# Side-chain replacements in a minibinder against a bacterial PTS EIIB protein

The starting design was a helical minibinder of 77 residues, modelled with its second and third helices against a bacterial PTS EIIB type-4 domain-containing protein. All structures here were computed, and every effect on binding came from a calculated interface score rather than an experiment.

Target sequence: MSVALARIDDRMIHGQVTAGWGQQLRPDLILLANNAIAADAWQQRVYAASVPPEIGVEILSVAAAAVRLAKAEETGESVLLLTGSPGEMSELVRLGAPIDRVNVGGMHFSAGKSEMLPFVYVDRQDLIGLARLLDQGVDLMAQQVPGGREHPLDDEQLRAMGERL

Starting binder sequence: MSKEEVVKELEEIKRYLEEAKKKLPPEEVALVLLEQIKRAQELVKDYPELMKEVDDLWFDNLYEVVKAYVELKRREQ

A model of the two together, with the target as the first chain:
């Protein structure tokens, strides 16, 4: 599969993505699917600047990213796919992106979010997106860093978390 | 470098970033941030327990700078 890793990380492109997962996976492309950043050349330059020059970086709208993933599948490019939230990832799957497994990597604390795991904080909207991914047949695995502990996520855990929100 | 010296250098980087945010427009602060984060990542390469601190430093400062940039851009419309 061209998607070497599909990761939800609300910090988007940062050190764990480049120095950690990027070095481990050595993808041809880091692809960030984000509508707001794709519409702003300055933000694109800022996020892209931390990527080593030997790795391609593209920042695209969610819709354009789905098309780009289909192209990468045809050409055999290895892609590290990022979204900042579960909702964008679920939308990519709805648009036909070849994603069967999602790494829930970093969903950091902010006002209105509650701890599901030490590195995964969620609100109701996040849980809706995660539940949609499960309904779409996507395996969810929470894992912060390469080689770190893996935490499979299932419907029962999401339902229990929803009752606590 | 010892862990103590690395921690001291990280505190210097944090201080420098706070001063830059006070004195420079967001576009210039972003450049300082990128330079200093790369330096911080190199400093902590032998101390994985400090990598989370550098990631937090990146996220907190980047988020703040991008917000300031977007607000400035909005007002210029």
């Amino acid at each position: 599969m061209s998607v070497a890793l599909a990761r939800i990380d609300d910090r988007m492109i940062h050190g764990q993505v480049t120095a950690g997962w990027g070095q481990q996976l050595r993808p041809d492309l880091i692809l960030l699917a984000n509508n707001a950043i794709a519409a702003d050349a300055w933000q694109q330059r800022v996020y892209a600047a931390s990527v080593p020059p030997e790795i391609g970086v593209e920042i695209l709208s969610v819709a354009a990213a789905a098309v780009r993933l289909a192209k990468a599948e045809e050409t055999g490019e290895s892609v590290l796919l990022l979204t900042g939230s579960p909702g964008e990832m679920s939308e990519l799957v709805r648009l036909g992106a070849p994603i069967d497994r999602v790494n829930v990597g970093g969903m950091h604390f902010s006002a209105g979010k509650s701890e599901m795991l030490p590195f995964v904080y969620v609100d109701r909207q996040d849980l809706i997106g995660l539940a949609r991914l499960l309904d779409q047949g996507v395996d969810l695995m929470a894992q912060q860093v390469p080689g770190g502990r893996e935490h499979p996520l299932d419907d029962e855990q999401l339902r229990a978390m929803g009752e606590r929100l | 470098m010892s862990k103590e010296e690395v921690v001291k250098e990280l505190e210097e980087i944090k201080r420098y970033l706070e001063e830059a945010k006070k004195k420079l427009p967001p576009e210039e602060v972003a450049l300082v941030l990128l330079e200093q984060i790369k330096r911080a990542q190199e400093l902590v390469k032998d101390y994985p327990e400090l990598m989370k601190e550098v990631d937090d430093l990146w996220f907190d400062n980047l988020y703040e700078v991008v917000k300031a940039y977007v607000e400035l851009k909005r007002r210029e419309q």

On binder helix 2, E27 and A30 lay against target W42, and L34 met target A49. Helix 3 spanned two patches. At the first, binder D55, D56 and F59 engaged target R11 through a backbone hydrogen bond, a salt bridge and packing, respectively, while binder W58 reached target I13 and H14. At the second, binder L62, V65, V66 and Y69 covered a surface formed by target D40, W42, Q43 and Y47.

Each mutant carried one or more replacements in the binder and was compared with the parent sequence, meaning the best design up to that point.

## 1. W58F/F59A

In binder helix 3, W58 had hydrogen-bonded to the backbone of target I13 and leaned on H14, while its neighbour F59 rested against target R11. The mutant outperformed the starting design in silico and became the parent sequence.

The binder shifted, leaving F58 without a lasting contact and A59 against target H14. The salt bridge to target R11 passed from binder D56 to D60. Binder V66 gained target Y47 and binder Y69 gained target Q43, although binder V65 lost target W42. Smaller side chains may have let the helix settle differently, but this comparison could not apportion the credit.

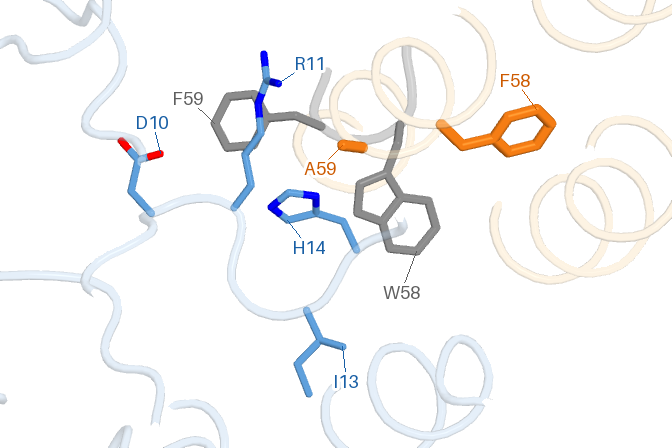
Binder W58F/F59A beside target D10, R11, I13 and H14, with old side chains in gray, new ones in orange and target residues in blue. Here and below, any dashes link polar atoms that lie close in one sampled model; the text follows the consensus of the predictions, so the two can differ.

## 2. A59F/Y63Q

Binder A59 had sat against target H14, and Y63, a turn further along helix 3, had grazed target D10. This pair ranked lower than the parent sequence and was dropped.

F59 returned to target R11, and Q63 found no regular partner. Binder D55 picked up target H14 and G15, but the contacts recently gained by binder D60, V66 and Y69 disappeared. The restored ring plausibly undid part of the earlier shift, though Y63Q may also have cost something.

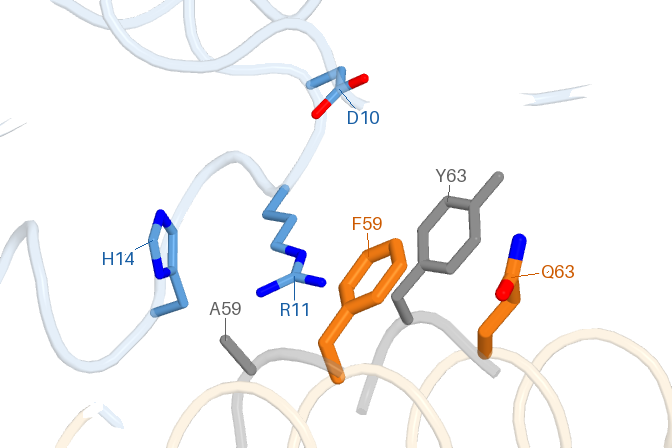
Binder A59F/Y63Q with target D10, R11 and H14.

## 3. K3Q/Y69F

K3, in binder helix 1, had made no persistent contact. Y69, in helix 3, had hydrogen-bonded to target D40 and nestled against D40, W42 and Q43. By the score the mutant was far inferior, and the parent sequence stayed.

The binder could not be placed reliably. Phenylalanine keeps tyrosine's ring but lacks its hydroxyl, so loss of the bond to target D40 was the likelier cause, although K3Q was not tested separately.

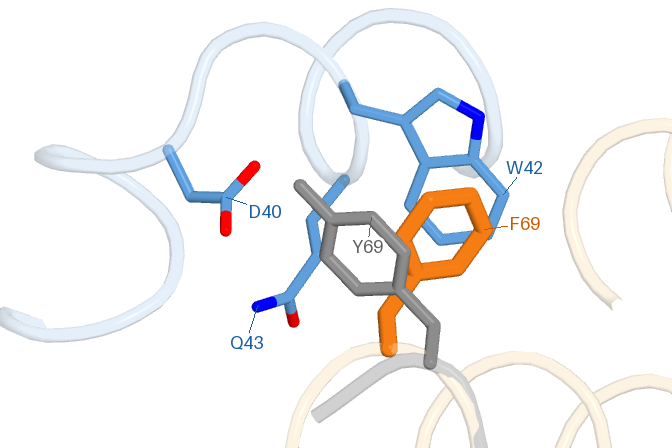
Binder Y69F laid onto the parent sequence's pose, near target D40, W42 and Q43.

## 4. E27V

Binder E27, in helix 2, had lain against target W42. Valine ranked higher and was carried forward.

V27 met the same tryptophan. A compact nonpolar side chain may have suited the indole ring better than a charged one in this setting, but no new contact accounted for the gain.

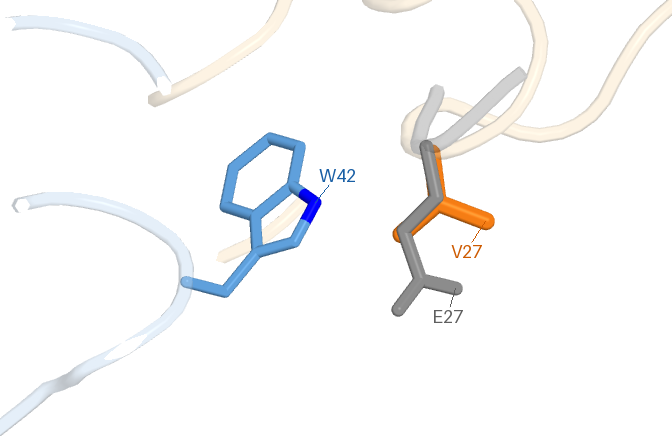
Binder E27V next to target W42.

## 5. Y63F/K73D

In the updated parent sequence, helix 3 residue Y63 rested on target R11, and binder K73 formed a salt bridge with target D40. The mutant underperformed heavily in silico, so neither replacement was kept.

No dependable arrangement of the complex emerged. K73D put a negative charge where a positive one had faced target D40, making repulsion a reasonable inference. The effect of removing the hydroxyl from binder Y63 could not be separated from it.

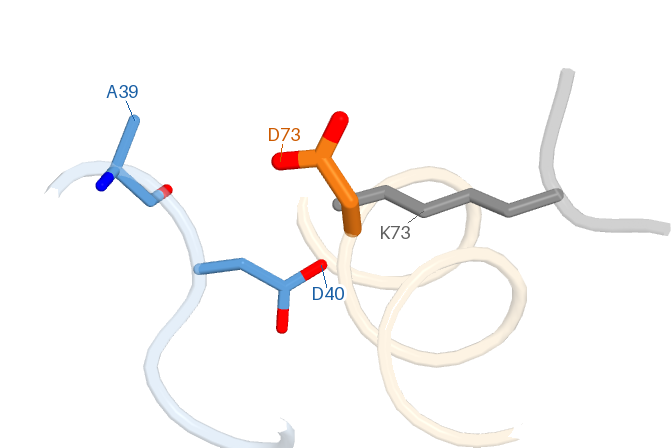
Binder K73D superimposed on the parent sequence's pose, with target A39 and D40.

## 6. Y69D

This single replacement removed the binder tyrosine that had bonded to target D40 and also covered W42 and Q43. It ranked far lower than the parent sequence and was discarded.

The binder's position became uncertain. Aspartate offers neither a broad ring nor a hydroxyl donor, and its charge would be expected to repel target D40. With nothing else changed, the result tied a large loss in predicted binding to binder position 69.

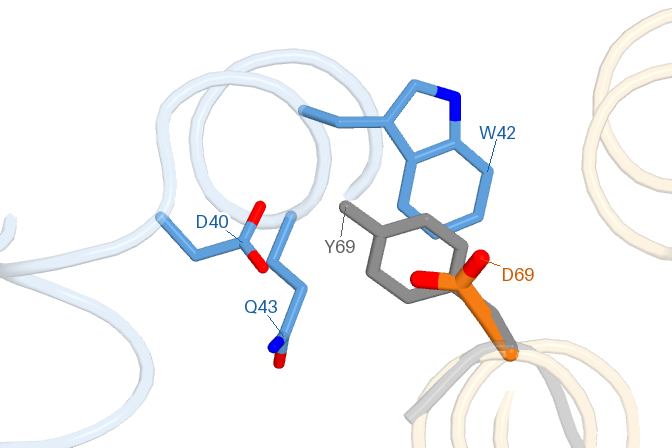
Binder Y69D overlaid on the parent sequence's pose beside target D40, W42 and Q43.

## 7. A59F

Binder A59, in helix 3, had been tucked against target R11 and H14. Phenylalanine alone proved far inferior by the score, and alanine remained.

The prediction gave no trustworthy placement. A methyl group probably allowed a close approach to this target loop that a benzyl group obstructed. F59 had been accommodated in the starting design and in mutant 2, with different contacts, so its cost seemed to depend on the surrounding residues.

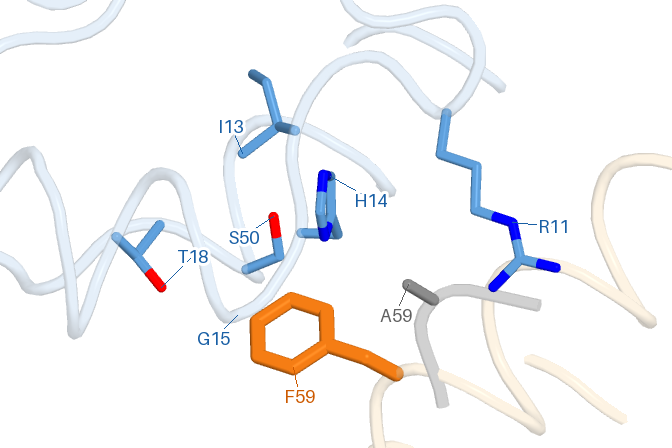
Binder A59F with nearby target residues including R11, I13, H14 and G15.

## 8. P26S/V70F

Binder P26, in helix 2, had only brushed target W42, and binder V70, in helix 3, had just reached target Q43. Replacing both left the mutant ranked far below the parent sequence, which was retained.

There was no convincing model of the complex, and such light contacts did not explain so large a loss. Phenylalanine might have crowded the target helix, or losing the rigid proline might have loosened the start of binder helix 2.

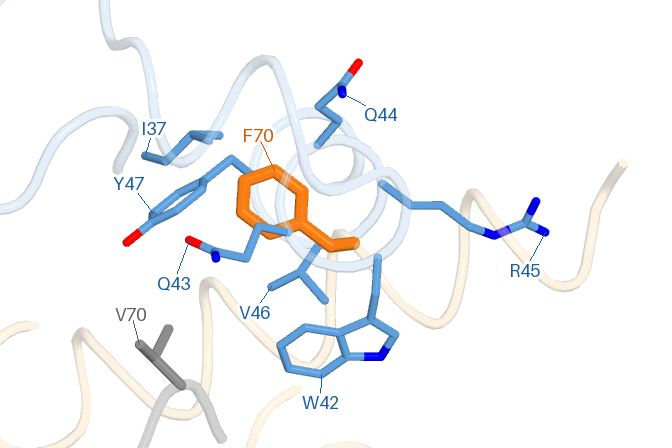
Binder V70F laid onto the parent sequence's pose, among target residues including W42, Q43, V46 and Y47.

## 9. K52S/Y63W

On binder helix 3, K52 had skimmed target Q16 and V145, while Y63 had lain along target R11. The mutant underperformed in silico and was set aside.

Binder S52 still grazed target Q16, and binder W63 still met target R11. Such similar contacts offered little explanation. The larger ring may have fitted less well, or losing the lysine may have mattered.

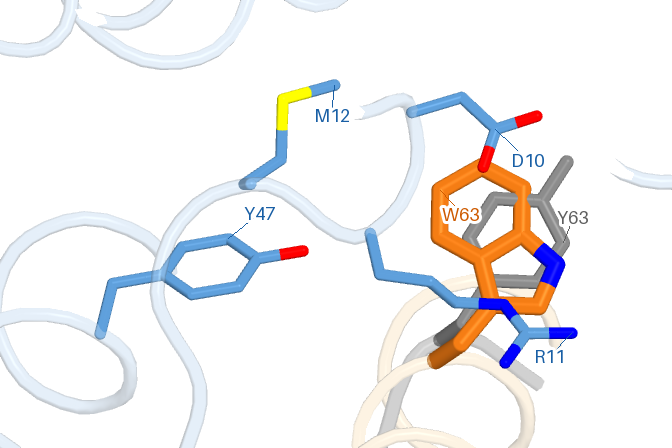
Binder Y63W with target D10, R11, M12 and Y47.

## 10. D55L/Y69F

Binder D55 had sat against target G15, and binder Y69, further along helix 3, had occupied its site on target D40, W42 and Q43. The result was far inferior by the score, leaving the parent sequence unchanged.

No binding mode could be assigned with confidence. Both mutants containing Y69F had now fallen sharply with different accompanying replacements, strengthening the inference that the tyrosine hydroxyl mattered. A separate penalty from D55L remained possible.

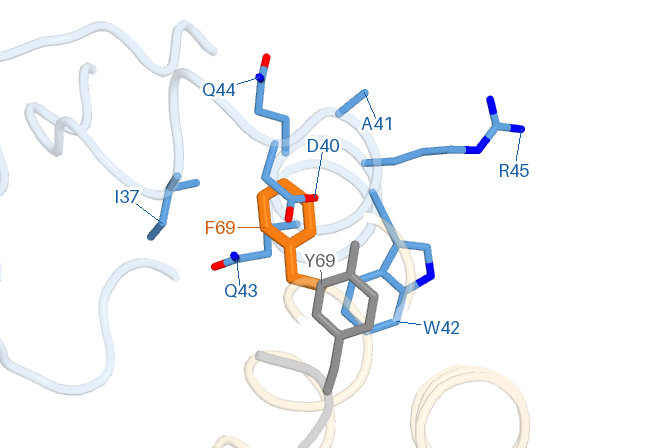
Binder Y69F superimposed on the parent sequence's pose, with target D40, W42, Q43 and their neighbours.

## 11. Y63M

The ring of binder Y63 had rested against target R11. With methionine in its place, the design ranked lower, so tyrosine stayed.

M63 still touched target R11, and binder D56 gained a salt bridge to that arginine. Tyrosine's particular shape and polarity may have matched the site better than a flexible thioether chain, or than the bulkier tryptophan of mutant 9. An added salt bridge did not guarantee better predicted binding.

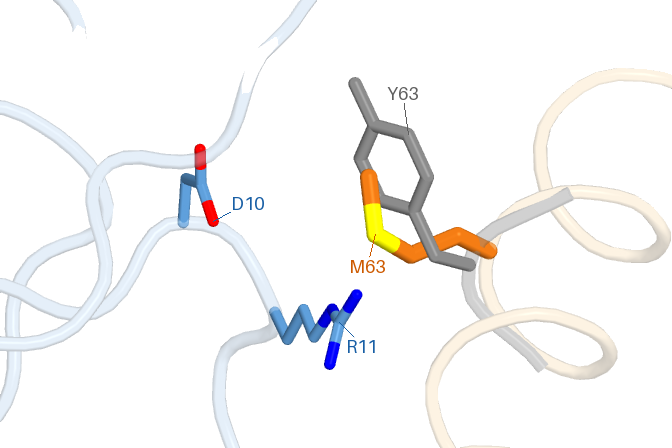
Binder Y63M beside target D10 and R11.

## 12. L62M

Binder L62, midway along helix 3, had contacted V46 and Y47 on a target helix. Methionine was far superior by the score and entered the parent sequence.

M62 lay against target V46 and no longer against Y47, so the contacts alone did not explain the gain. Methionine is unbranched and more flexible than leucine, and it may have followed this nonpolar surface with less strain.

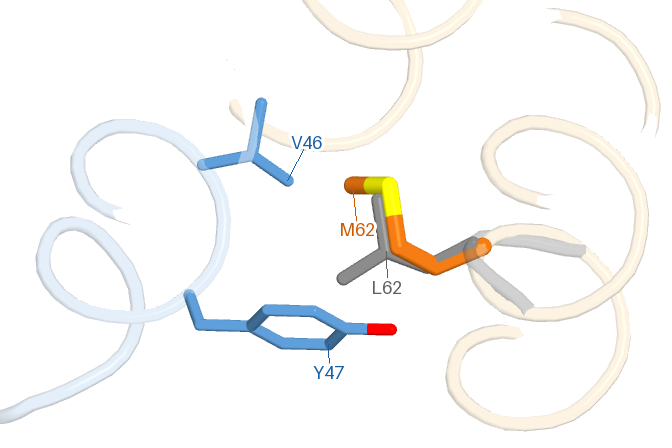
Binder L62M with target V46 and Y47.

## 13. V27E

Binder V27, which had leaned on target W42, was changed back to glutamate. The mutant ranked about level with the parent sequence, which kept valine.

E27 also lay against the tryptophan, presumably through its methylene groups. The advantage valine had shown in mutant 4 was not evident with binder M62 present, suggesting that the preference depended on the rest of the interface.

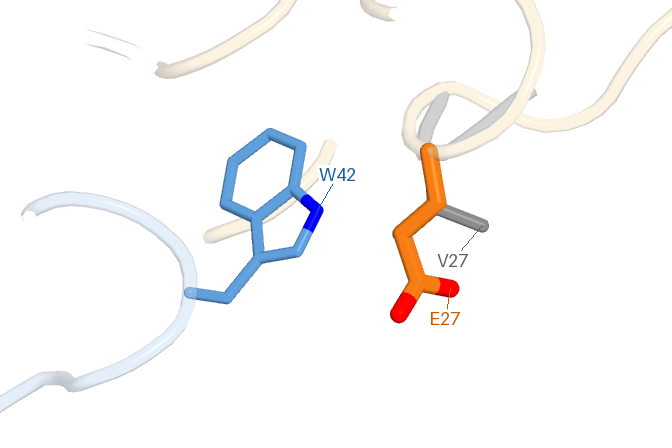
Binder V27E beside target W42.

## 14. A59F/V70H

Binder A59 had fitted against target R11 and H14, while binder V70 had made glancing contact with target Q43. In silico this combination underperformed by a wide margin and was not carried forward.

The binder's placement was unresolved. A59F alone had caused a similar fall in mutant 7 and could have sufficed here, so little could be learned about histidine at position 70.

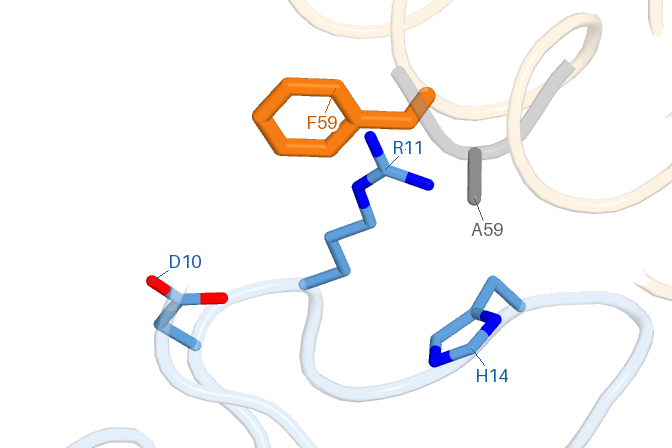
Binder A59F near target D10, R11 and H14.

## 15. V70S

Binder V70, late in helix 3, had been at the fringe of target Q43. Serine was roughly equivalent by the score, and the parent sequence stood.

S70 formed a hydrogen bond to target Q43. At an interface edge, such a bond may simply replace bonds that both groups would otherwise make with water, giving little net benefit.

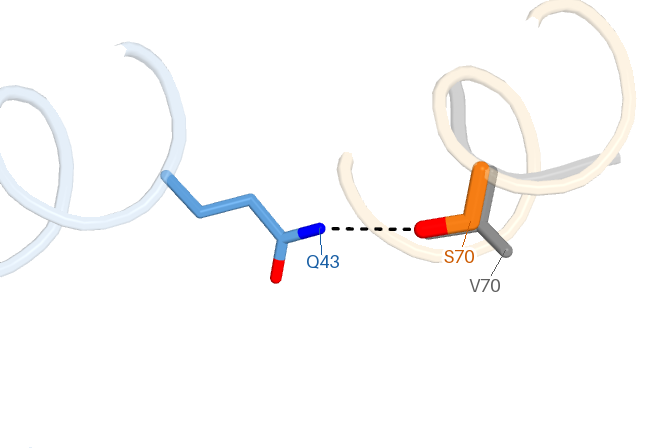
Binder V70S with target Q43.

## 16. A59F

Binder A59, still against target R11 and H14, was again replaced on its own, this time with M62 present. The mutant ranked far lower, and alanine was retained.

Once more the complex could not be modelled with confidence. Whatever methionine contributed a turn away, it apparently did not make room for a ring beside the target loop.

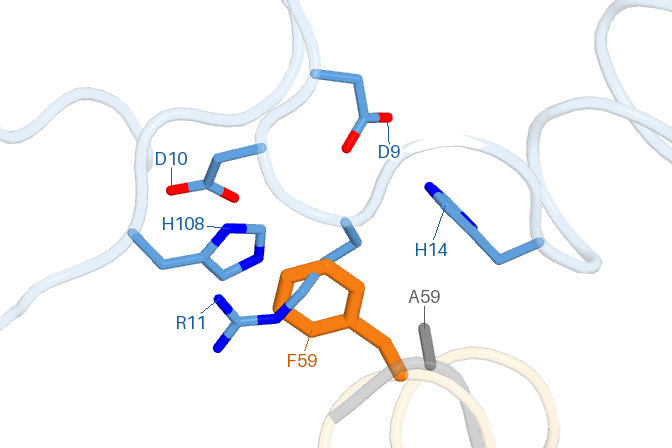
Binder A59F overlaid on the parent sequence's pose, with target D9, D10, R11, H14 and H108.

## 17. V27E/A59F

Two starting residues were restored together, replacing binder V27 at target W42 and binder A59 at target R11 and H14. The pair greatly underperformed the parent sequence in silico and was dropped.

No reliable docking resulted. Both replacements had been tried singly in this same parent sequence, where V27E was neutral and A59F very costly, so the loss most likely came from phenylalanine.

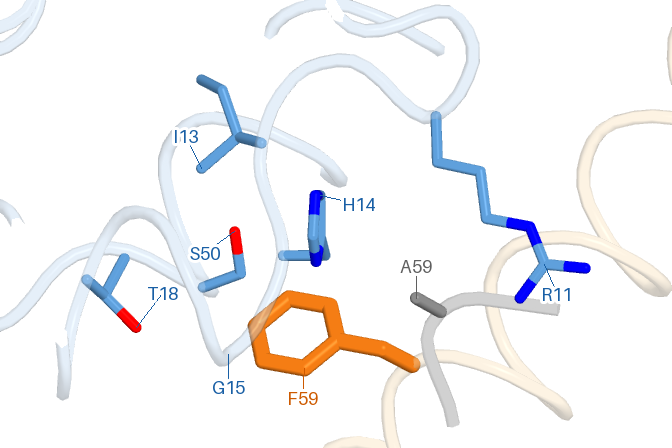
Binder A59F amid target R11, I13, H14, G15, T18 and S50.

## 18. L57I/F58W

Neither L57 nor F58, in binder helix 3, had kept a consistent contact with the target. The mutant was far inferior by the score, and neither replacement was adopted.

Its position on the target was uncertain, and the earlier contacts gave no explanation. Tryptophan had reached target I13 and H14 in the starting design but may have been too large for the shifted arrangement. Alternatively, the β-branched isoleucine may have disturbed the binder's own helix packing.

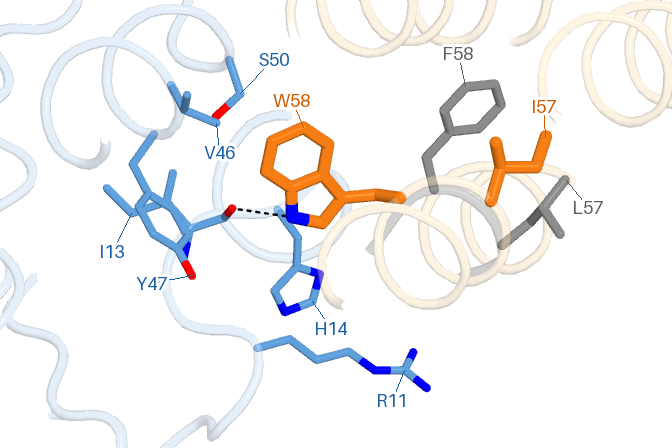
Binder L57I/F58W with target R11, I13, H14, V46, Y47 and S50.

## The best design and what the predictions favored

The best design overall was mutant 12, which carried E27V/W58F/F59A/L62M. It ranked far higher than the starting design and had a confidently predicted interface.

Final binder sequence: MSKEEVVKELEEIKRYLEEAKKKLPPVEVALVLLEQIKRAQELVKDYPELMKEVDDLFADNMYEVVKAYVELKRREQ

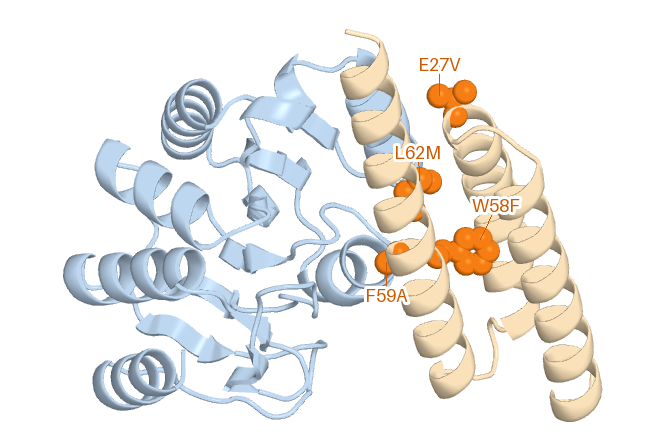
The whole final complex, with the target in pale blue, the binder in pale orange and side chains that differ from the start as orange spheres.

Around target D40, the predictions favored a hydrogen-bonding aromatic residue and a positive charge, supplied by binder Y69 and K73. Along the adjoining target helix they favored mostly nonpolar side chains: binder V27 and A30 on target W42, binder L34 on target A49, and binder V66 on target W42, Q43 and Y47. Methionine at binder position 62, facing target V46, was strongly preferred to leucine.

At the target loop bearing R11 and H14, the favored arrangement had a small alanine at binder position 59, with binder D60 and Y63 offering the arginine a salt bridge and a ring. Binder D55 and D56 met target G15 and Q16 nearby. There was some freedom elsewhere, since the final binder tolerated glutamate at 27 or serine at 70.

The predictions argued most directly against phenylalanine at binder position 59, aspartate at 69 and, less severely, methionine at 63. On the weaker evidence of paired replacements, they also favored keeping the hydroxyl at 69 and avoiding a negative charge at 73, a bulky ring at 70 and tryptophan at 58.